Minibinder design against ribosome-binding factor A

A methionine on the last helix of the target, bacterial ribosome-binding factor A, was the landmark of this site, and the 94-residue starting minibinder surrounded it with hydrophobic side chains. All structures and effects on binding described here were computed predictions, not laboratory measurements.

Target sequence: MSRRVQRLNHLFREELADIIRTELSDPRIGEIMSITRVDVSADLENADAYVSVLGDAEEKASTVAALTHAAPFLRRHLLDRIRIRRVPHLHFHLDETIEEAARVLELMRQVSRETKDS

Starting binder: NPPKVPADELDRAAARVAPEVRGLADRRKAQGLTSDQVQRRLEYVFPVLLEAIRHEGLDYTDADQIRFLERLRERVKDVPELRGAINKAIASLQ

A model of the two together, with the target as the first chain:
């Protein structure tokens, strides 16, 4: 990944987070979520935005759906803030990386305990 | 440093973990992500796992982590995105 793409990822993450805080009125989006990562495609057509949501599975799905519904509005605000030729289309995804890694680790711990007991 | 984890434990761990990581890949494909997008998502999971291993009480040396990942890669070799993500994780340990 080039330094230029890394800078774009960071810039979009910061600006998108600020737009969400200041321009969206849904309290669930503004209070219990954060943008953890943005990955802009090499052709600048698309950006994947990853969100961490505090809540149960239904609240997580509802938050991602709300952000997805708002994507054209958010993209329009990004265009106004980041004066570049091309602002990518936004795709929102739940960031469950920590939970996913923890699940794998727990499986490995179970196996380790089984070996120790044998 | 030499590996400390018995080979049969690593085999069982890889067997236990393979369905879980395969499920992660399958879920992302079902969401309509491209192969490259799926691999990029998976590439973030393994570094978090390796860091957790170091700090949270499994006595895996770097050699044990590589041996585990090699066994896991064999069990999911039919999934290119997992193979790619695991290869990257192995490279980070070397």
């Amino acid at each position: 990944m080039s330094r230029r793409v890394q800078r774009l990822n960071h810039l979009f993450r910061e600006e998108l987070a600020d737009i969400i805080r200041t321009e969206l009125s849904d309290p669930r989006i503004g209070e219990i979520m954060s943008i953890t990562r943005v990955d802009v495609s090499a052709d600048l057509e698309n950006a994947d935005a990853y969100v961490s949501v505090l809540g149960d599975a239904e609240e997580k799905a509802s938050t991602v759906a709300a952000l997805t519904h708002a994507a054209p509005f958010l993209r329009r605000h990004l265009l106004d803030r980041i004066r570049i030729r091309r602002v990518p289309h936004l795709h929102f995804h739940l960031d469950e990386t920590i939970e996913e890694a923890a699940r794998v680790l727990e499986l490995m711990r179970q196996v380790s305990r089984e070996t120790k007991d044998s | 440093n030499p590996p400390k984890v018995p080979a049969d434990e690593l085999d069982r761990a890889a067997a236990r973990v393979a369905p879980e990581v395969r499920g992660l890949a399958d879920r992302r494909k079902a969401q309509g992500l491209t192969s490259d997008q799926v691999q990029r998502r998976l590439e973030y999971v393994f570094p978090v796992l390796l860091e957790a291993i170091r700090h949270e009480g499994l006595d895996y040396t770097d050699a044990d982590q590589i041996r585990f990942l090699e066994r896991l890669r064999e069990r999911v070799k039919d999934v290119p995105e997992l193979r790619g993500a695991i290869n990257k994780a192995i490279a980070s340990l070397q």

That methionine, target Met108, met binder Leu49, Ile53, Leu58, Tyr60 and Phe68. The binder's first two helices lay against the target helix, and helix 2 also reached the strands carrying target Arg37, Asp48 and Tyr50. Each design below was made by mutating the reference, the best binder up to that point, and was compared with it.

1. Y44D and V48K, both in helix 2, were together predicted to be neutral and were not kept. Binder Tyr44 had rested against target Arg37, whereas the aspartate formed a salt bridge with it and touched Thr97. Binder Lys48 hydrogen-bonded to target Thr97 and reached Ile98, but gave up the valine's contact with Ala101. The polar gains may have just balanced the lost packing.

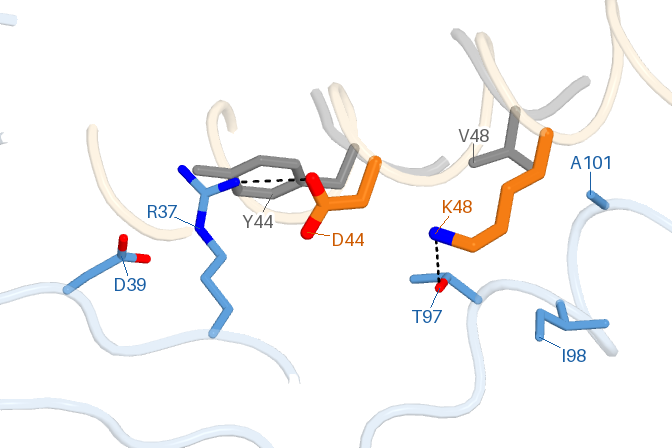
Y44D and V48K near target Arg37, Thr97, Ile98 and Ala101, with old side chains in gray, new ones in orange and target residues in blue. In every panel, a dashed line is a polar contact in that particular model; a bond that most other predictions lack is treated as absent in the text.

2. The design with R41Q, Y44D, V45F and L58M came out ahead in the prediction and became the reference. Binder Phe45 extended the valine's contacts with target Glu100 and Ala101 to Thr97 and Val104. Near target Arg37, the binder shed the like charge of Arg41 and gained a salt bridge from Asp44. Binder Met58, in a loop, kept the leucine's partners. Fuller packing and better-matched charges were both plausible causes, but no mutation could be credited alone.

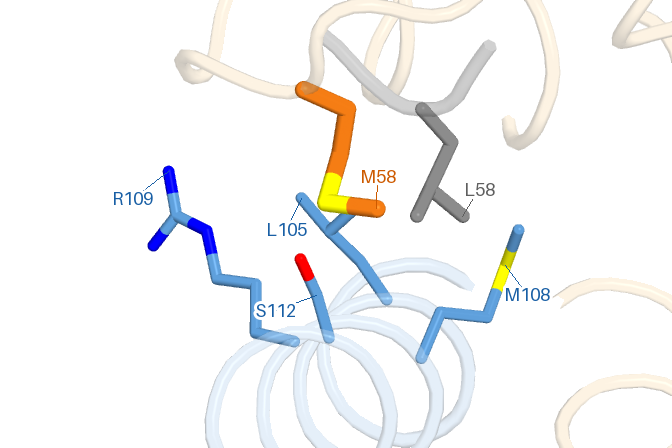
L58M beside target Leu105, Met108, Arg109 and Ser112.

3. V48K on its own was predicted to be deleterious, so the reference stood. Binder Val48 had lain against target Thr97, Ile98 and Ala101. The lysine again gained a hydrogen bond to the threonine and lost the alanine, while binder Arg40 came close to the like-charged target Arg37. In this background, the hydrogen bond apparently did not repay those costs.

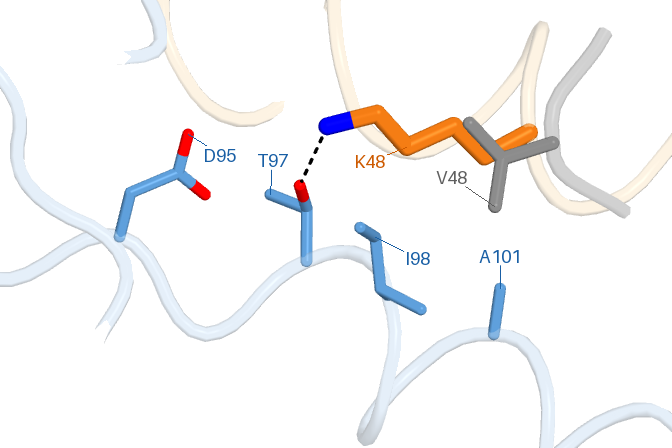
V48K with target Asp95, Thr97, Ile98 and Ala101.

4. R28L, in helix 1, was predicted to be beneficial and was carried forward. Binder Arg28 had formed a salt bridge with target Glu100, and the leucine only grazed target Leu94, so the local contacts did not explain the gain. A small resettling of the helix may have contributed, since binder Glu9, Arg12 and Val17 gained contacts with target Thr115, Val111 and Met108, respectively.

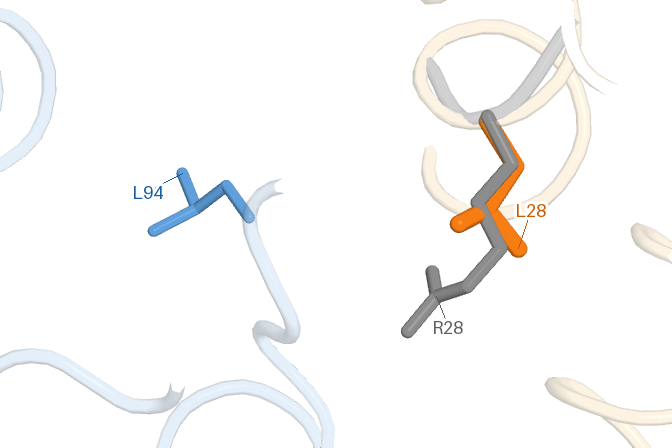
R28L near target Leu94, with the old binder laid onto the new pose.

5. Combining E9Q, D44L, F45I and F68M put the design far behind in the prediction, and it was dropped. It could not be placed reliably on the target, so its contacts were unknown. In the reference, binder Glu9 had hydrogen-bonded to target Ser112 and Thr115, binder Asp44 had paired with target Arg37, and both phenylalanines had leaned on the target helix. Any of these changes could have contributed.

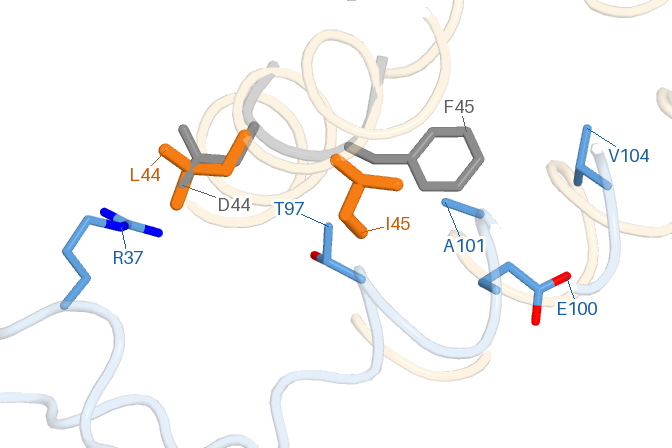
F45I and D44L, laid onto the earlier pose, near target Arg37, Thr97, Glu100, Ala101 and Val104.

6. A13S, in helix 1, came out level in the prediction and was not adopted. The alanine had only brushed target Val111, and the serine was similarly marginal beside target Met108 and Val111. A hydroxyl probably had little to gain or lose at so loose a contact.

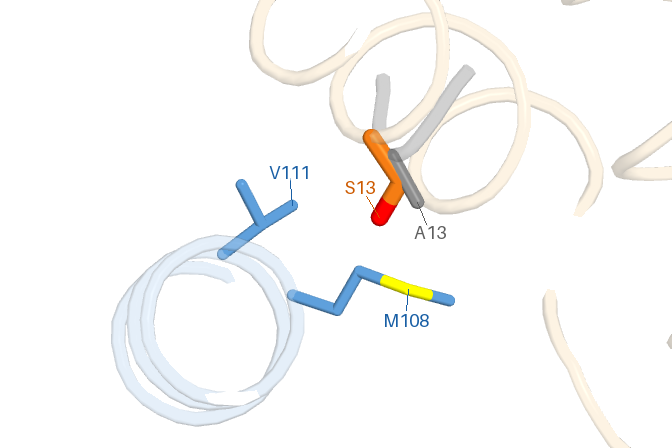
A13S next to target Met108 and Val111.

7. Q41M with V48K was predicted to be advantageous, and both entered the reference. Binder Gln41 had hydrogen-bonded to target Arg37 and touched Tyr50, while the flexible methionine lay against target Tyr50 and Asp95. Binder Lys48 again hydrogen-bonded to target Thr97, and binder Leu24 reached target Glu96. The result for V48K alone in design 3 pointed toward the methionine or the pairing, although R28L had also arrived in the meantime.

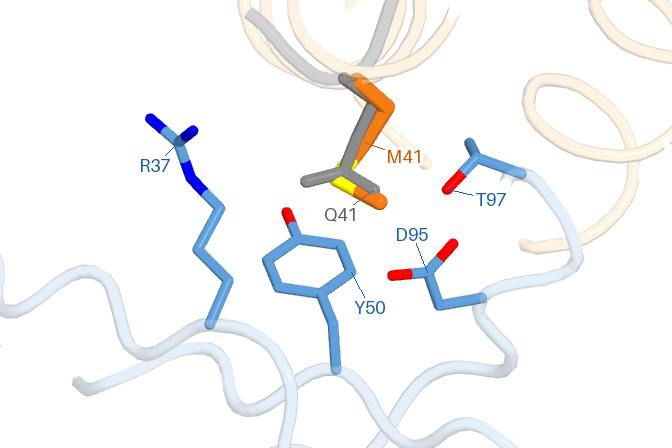
Q41M among target Arg37, Tyr50, Asp95 and Thr97.

8. R12V, R27N, F45Y and F68Y were jointly predicted to be severely damaging, and none was kept. Replacing binder Arg12 removed a salt bridge to target Glu114 and a hydrogen bond to Thr115. Replacing binder Arg27 removed salt bridges to target Glu96 and Glu100. Binder Tyr45 no longer reached target Val104, though binder Tyr68 stayed on target Met108. Lost charge pairs and hydroxyls in nonpolar surroundings were both possible causes.

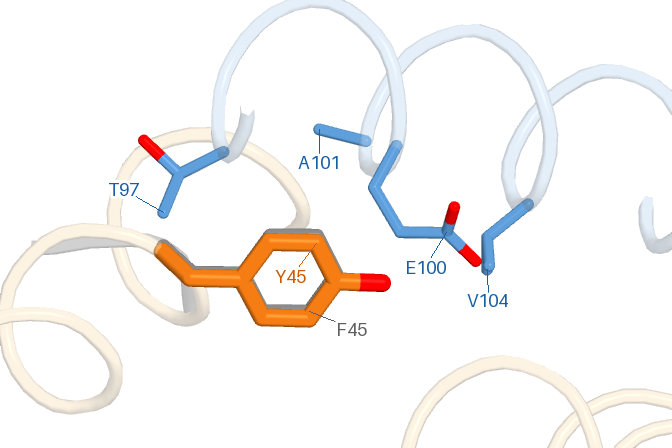
F45Y against target Thr97, Glu100, Ala101 and Val104.

9. A52V, in helix 2, was predicted to be tolerated without improvement, leaving the reference unchanged. Alanine and valine both touched target Leu105, but binder Leu49 lost its contact with that residue. The extra bulk seemed merely to redistribute the packing.

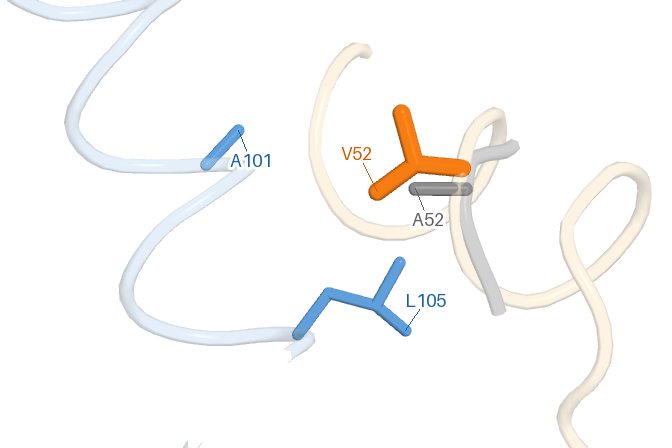
A52V beside target Ala101 and Leu105.

10. With Q37E and D44E, the design came out behind in the prediction and was set aside. Binder Gln37 had hydrogen-bonded to target Asp48, and the glutamate instead put a negative charge next to that carboxylate. Binder Glu44 preserved the salt bridge with target Arg37. Repulsion at binder position 37 was therefore the likelier cause, although the mutations were not tested separately.

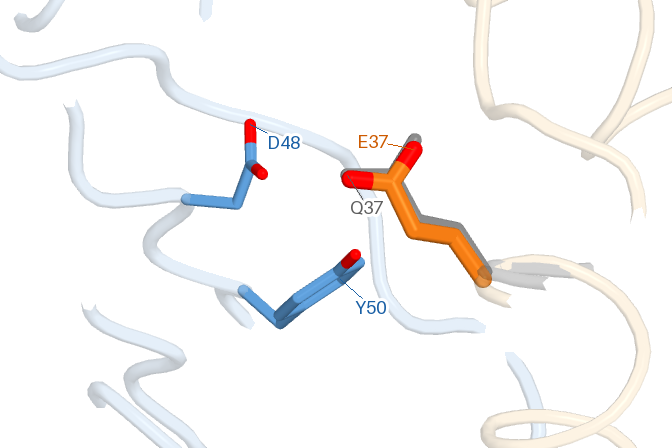
Q37E near target Asp48 and Tyr50.

11. A13S, M41Q, D44V and S92A were predicted to be neutral as a set and were not retained. Binder Val44 traded the salt bridge with target Arg37 for contact with Thr97, while binder Gln41 restored a hydrogen bond to that arginine, perhaps in compensation. Binder position 13 stayed peripheral, and position 92 had no lasting contact with either side chain. Neither Met41 nor Asp44 of the binder appeared indispensable.

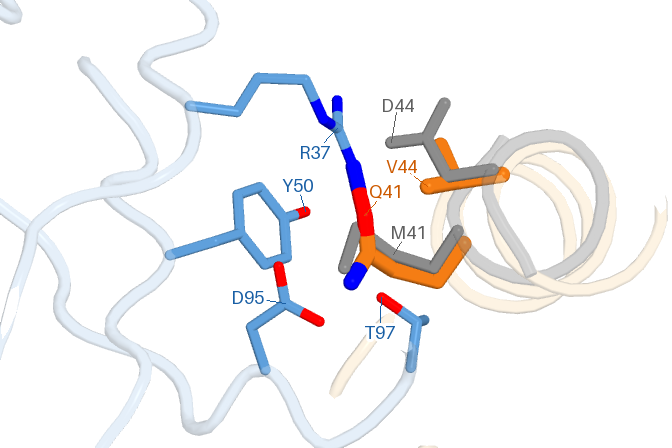
M41Q and D44V with target Arg37, Tyr50, Asp95 and Thr97.

12. M41H, D44Y, K48T and A52M, all in helix 2, came out far behind in the prediction and were discarded. Binder His41 hydrogen-bonded to target Arg37 and Thr97, but the salt bridge from binder Asp44 and the hydrogen bond from Lys48 were gone. Binder Met52 met target Ile98, Ala101 and Ala102 in place of Leu105. Binder Val17, Leu24 and Arg27 also lost contacts, suggesting that added bulk on helix 2 disturbed the seating of helix 1.

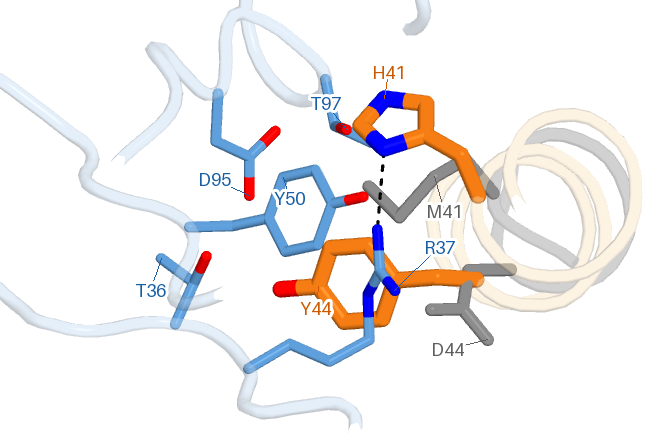
M41H and D44Y near target Arg37, Tyr50, Asp95 and Thr97.

13. The pair R27M and L49G was predicted to be strongly deleterious and went no further. No dependable binding arrangement emerged. Binder Arg27 had paired with target Glu96 and Glu100, and binder Leu49 had covered target Val104 and Leu105. Methionine offered no charge, and glycine removed a hydrophobic side chain while probably loosening helix 2, so either mutation could have been responsible.

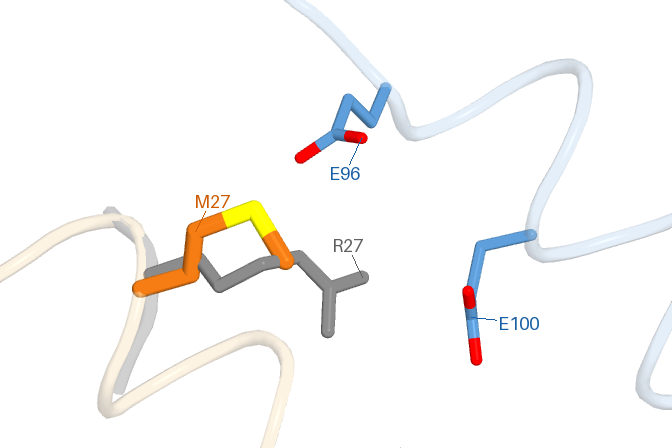
R27M, laid onto the earlier pose, beside target Glu96 and Glu100.

14. V17I and D44A left the prediction about where it was, and the reference stayed. Binder Ile17 added target Leu107 to the valine's contacts with Val104 and Met108, while binder Ala44 lost the salt bridge to target Arg37 and made no steady contact. Either the added packing offset the loss, or neither change mattered much.

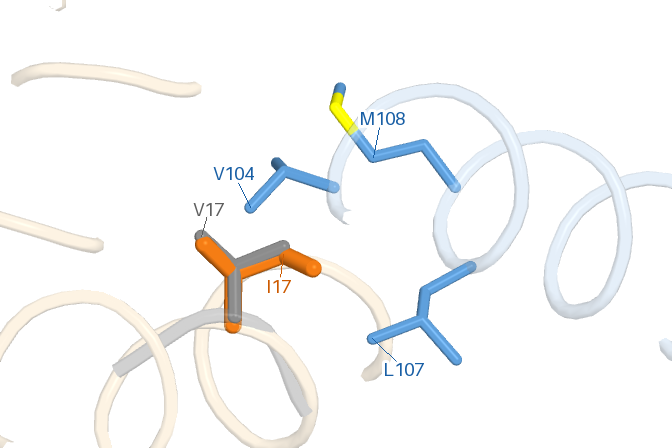
V17I against target Val104, Leu107 and Met108.

15. R16M with F45D was predicted to be highly damaging and was not carried forward. The binder took up a different pose. Its Arg16 had touched target Val111 and paired with Glu114, whereas the methionine lay on target Val104 and Met108. Binder Asp45 touched only target Ile98, abandoning the phenylalanine's patch. A carboxylate probably suited that largely nonpolar surface beside target Glu100 poorly, though the lost salt bridge may also have mattered.

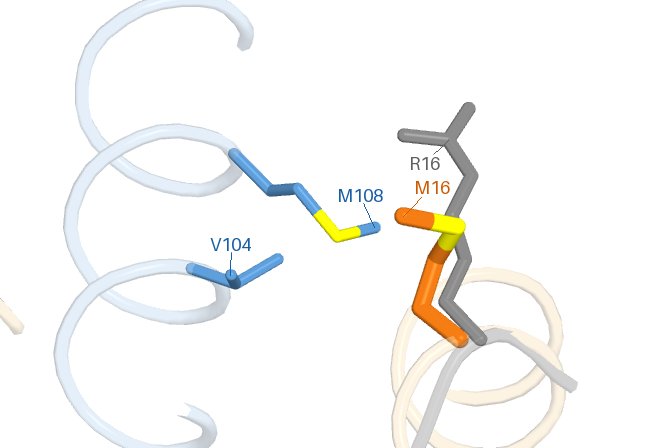
R16M near target Val104 and Met108, with the old binder laid onto the new pose.

16. A7D, early in helix 1, was predicted to be neutral and was not kept. Neither side chain made a lasting contact with the target, which presumably left the added charge with little influence.

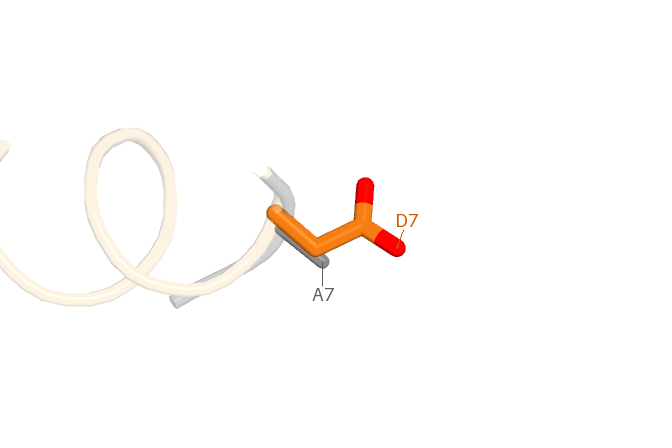
A7D, with no target residue close enough to be drawn.

The best binder overall was design 7, which came out far ahead of the start in the prediction and had a confidently modelled interface. Relative to the start, it carried R28L, R41M, Y44D, V45F, V48K and L58M.

Final binder: NPPKVPADELDRAAARVAPEVRGLADRLKAQGLTSDQVQRMLEDFFPKLLEAIRHEGMDYTDADQIRFLERLRERVKDVPELRGAINKAIASLQ

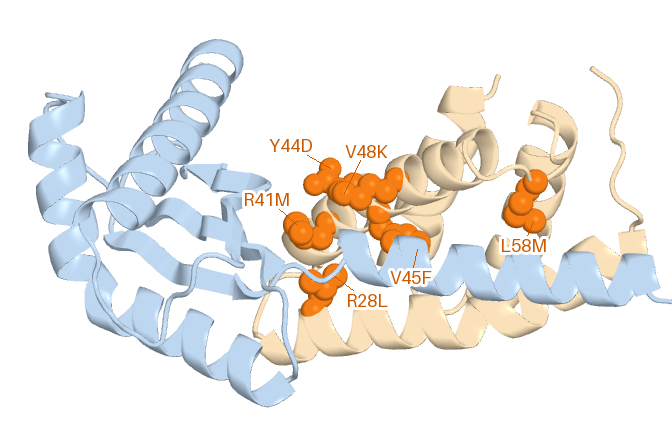
The whole final complex, with the target in pale blue, the binder in pale orange and side chains that differ from the start as orange spheres.

The predictions favored a continuous hydrophobic face along the target helix. Binder Phe45 covered target Thr97, Glu100, Ala101 and Val104, while binder Val17, Leu49, Ala52, Ile53, Met58, Tyr60 and Phe68 shared the patch of target Val104, Leu105 and Met108. Around this face they favored complementary polar groups: binder Arg12 and Arg16 for target Glu114, binder Arg27 for target Glu96 and Glu100, and an uncharged binder Gln37 for target Asp48. Leucine was preferred to arginine at binder position 28, the only predicted gain traced to a single mutation.

There was more latitude near target Arg37 and Tyr50, where, in the combinations tried, binder position 41 accepted methionine or glutamine and position 44 accepted aspartate, valine or alanine. The value of binder Lys48 depended on its background. The predictions disfavored designs that replaced binder Phe45, removed the arginines at 12, 16 or 27, cut Leu49 back to glycine, placed an acid at 37, or enlarged 44 and 52 together, although each of these warnings came from mutations made in combination.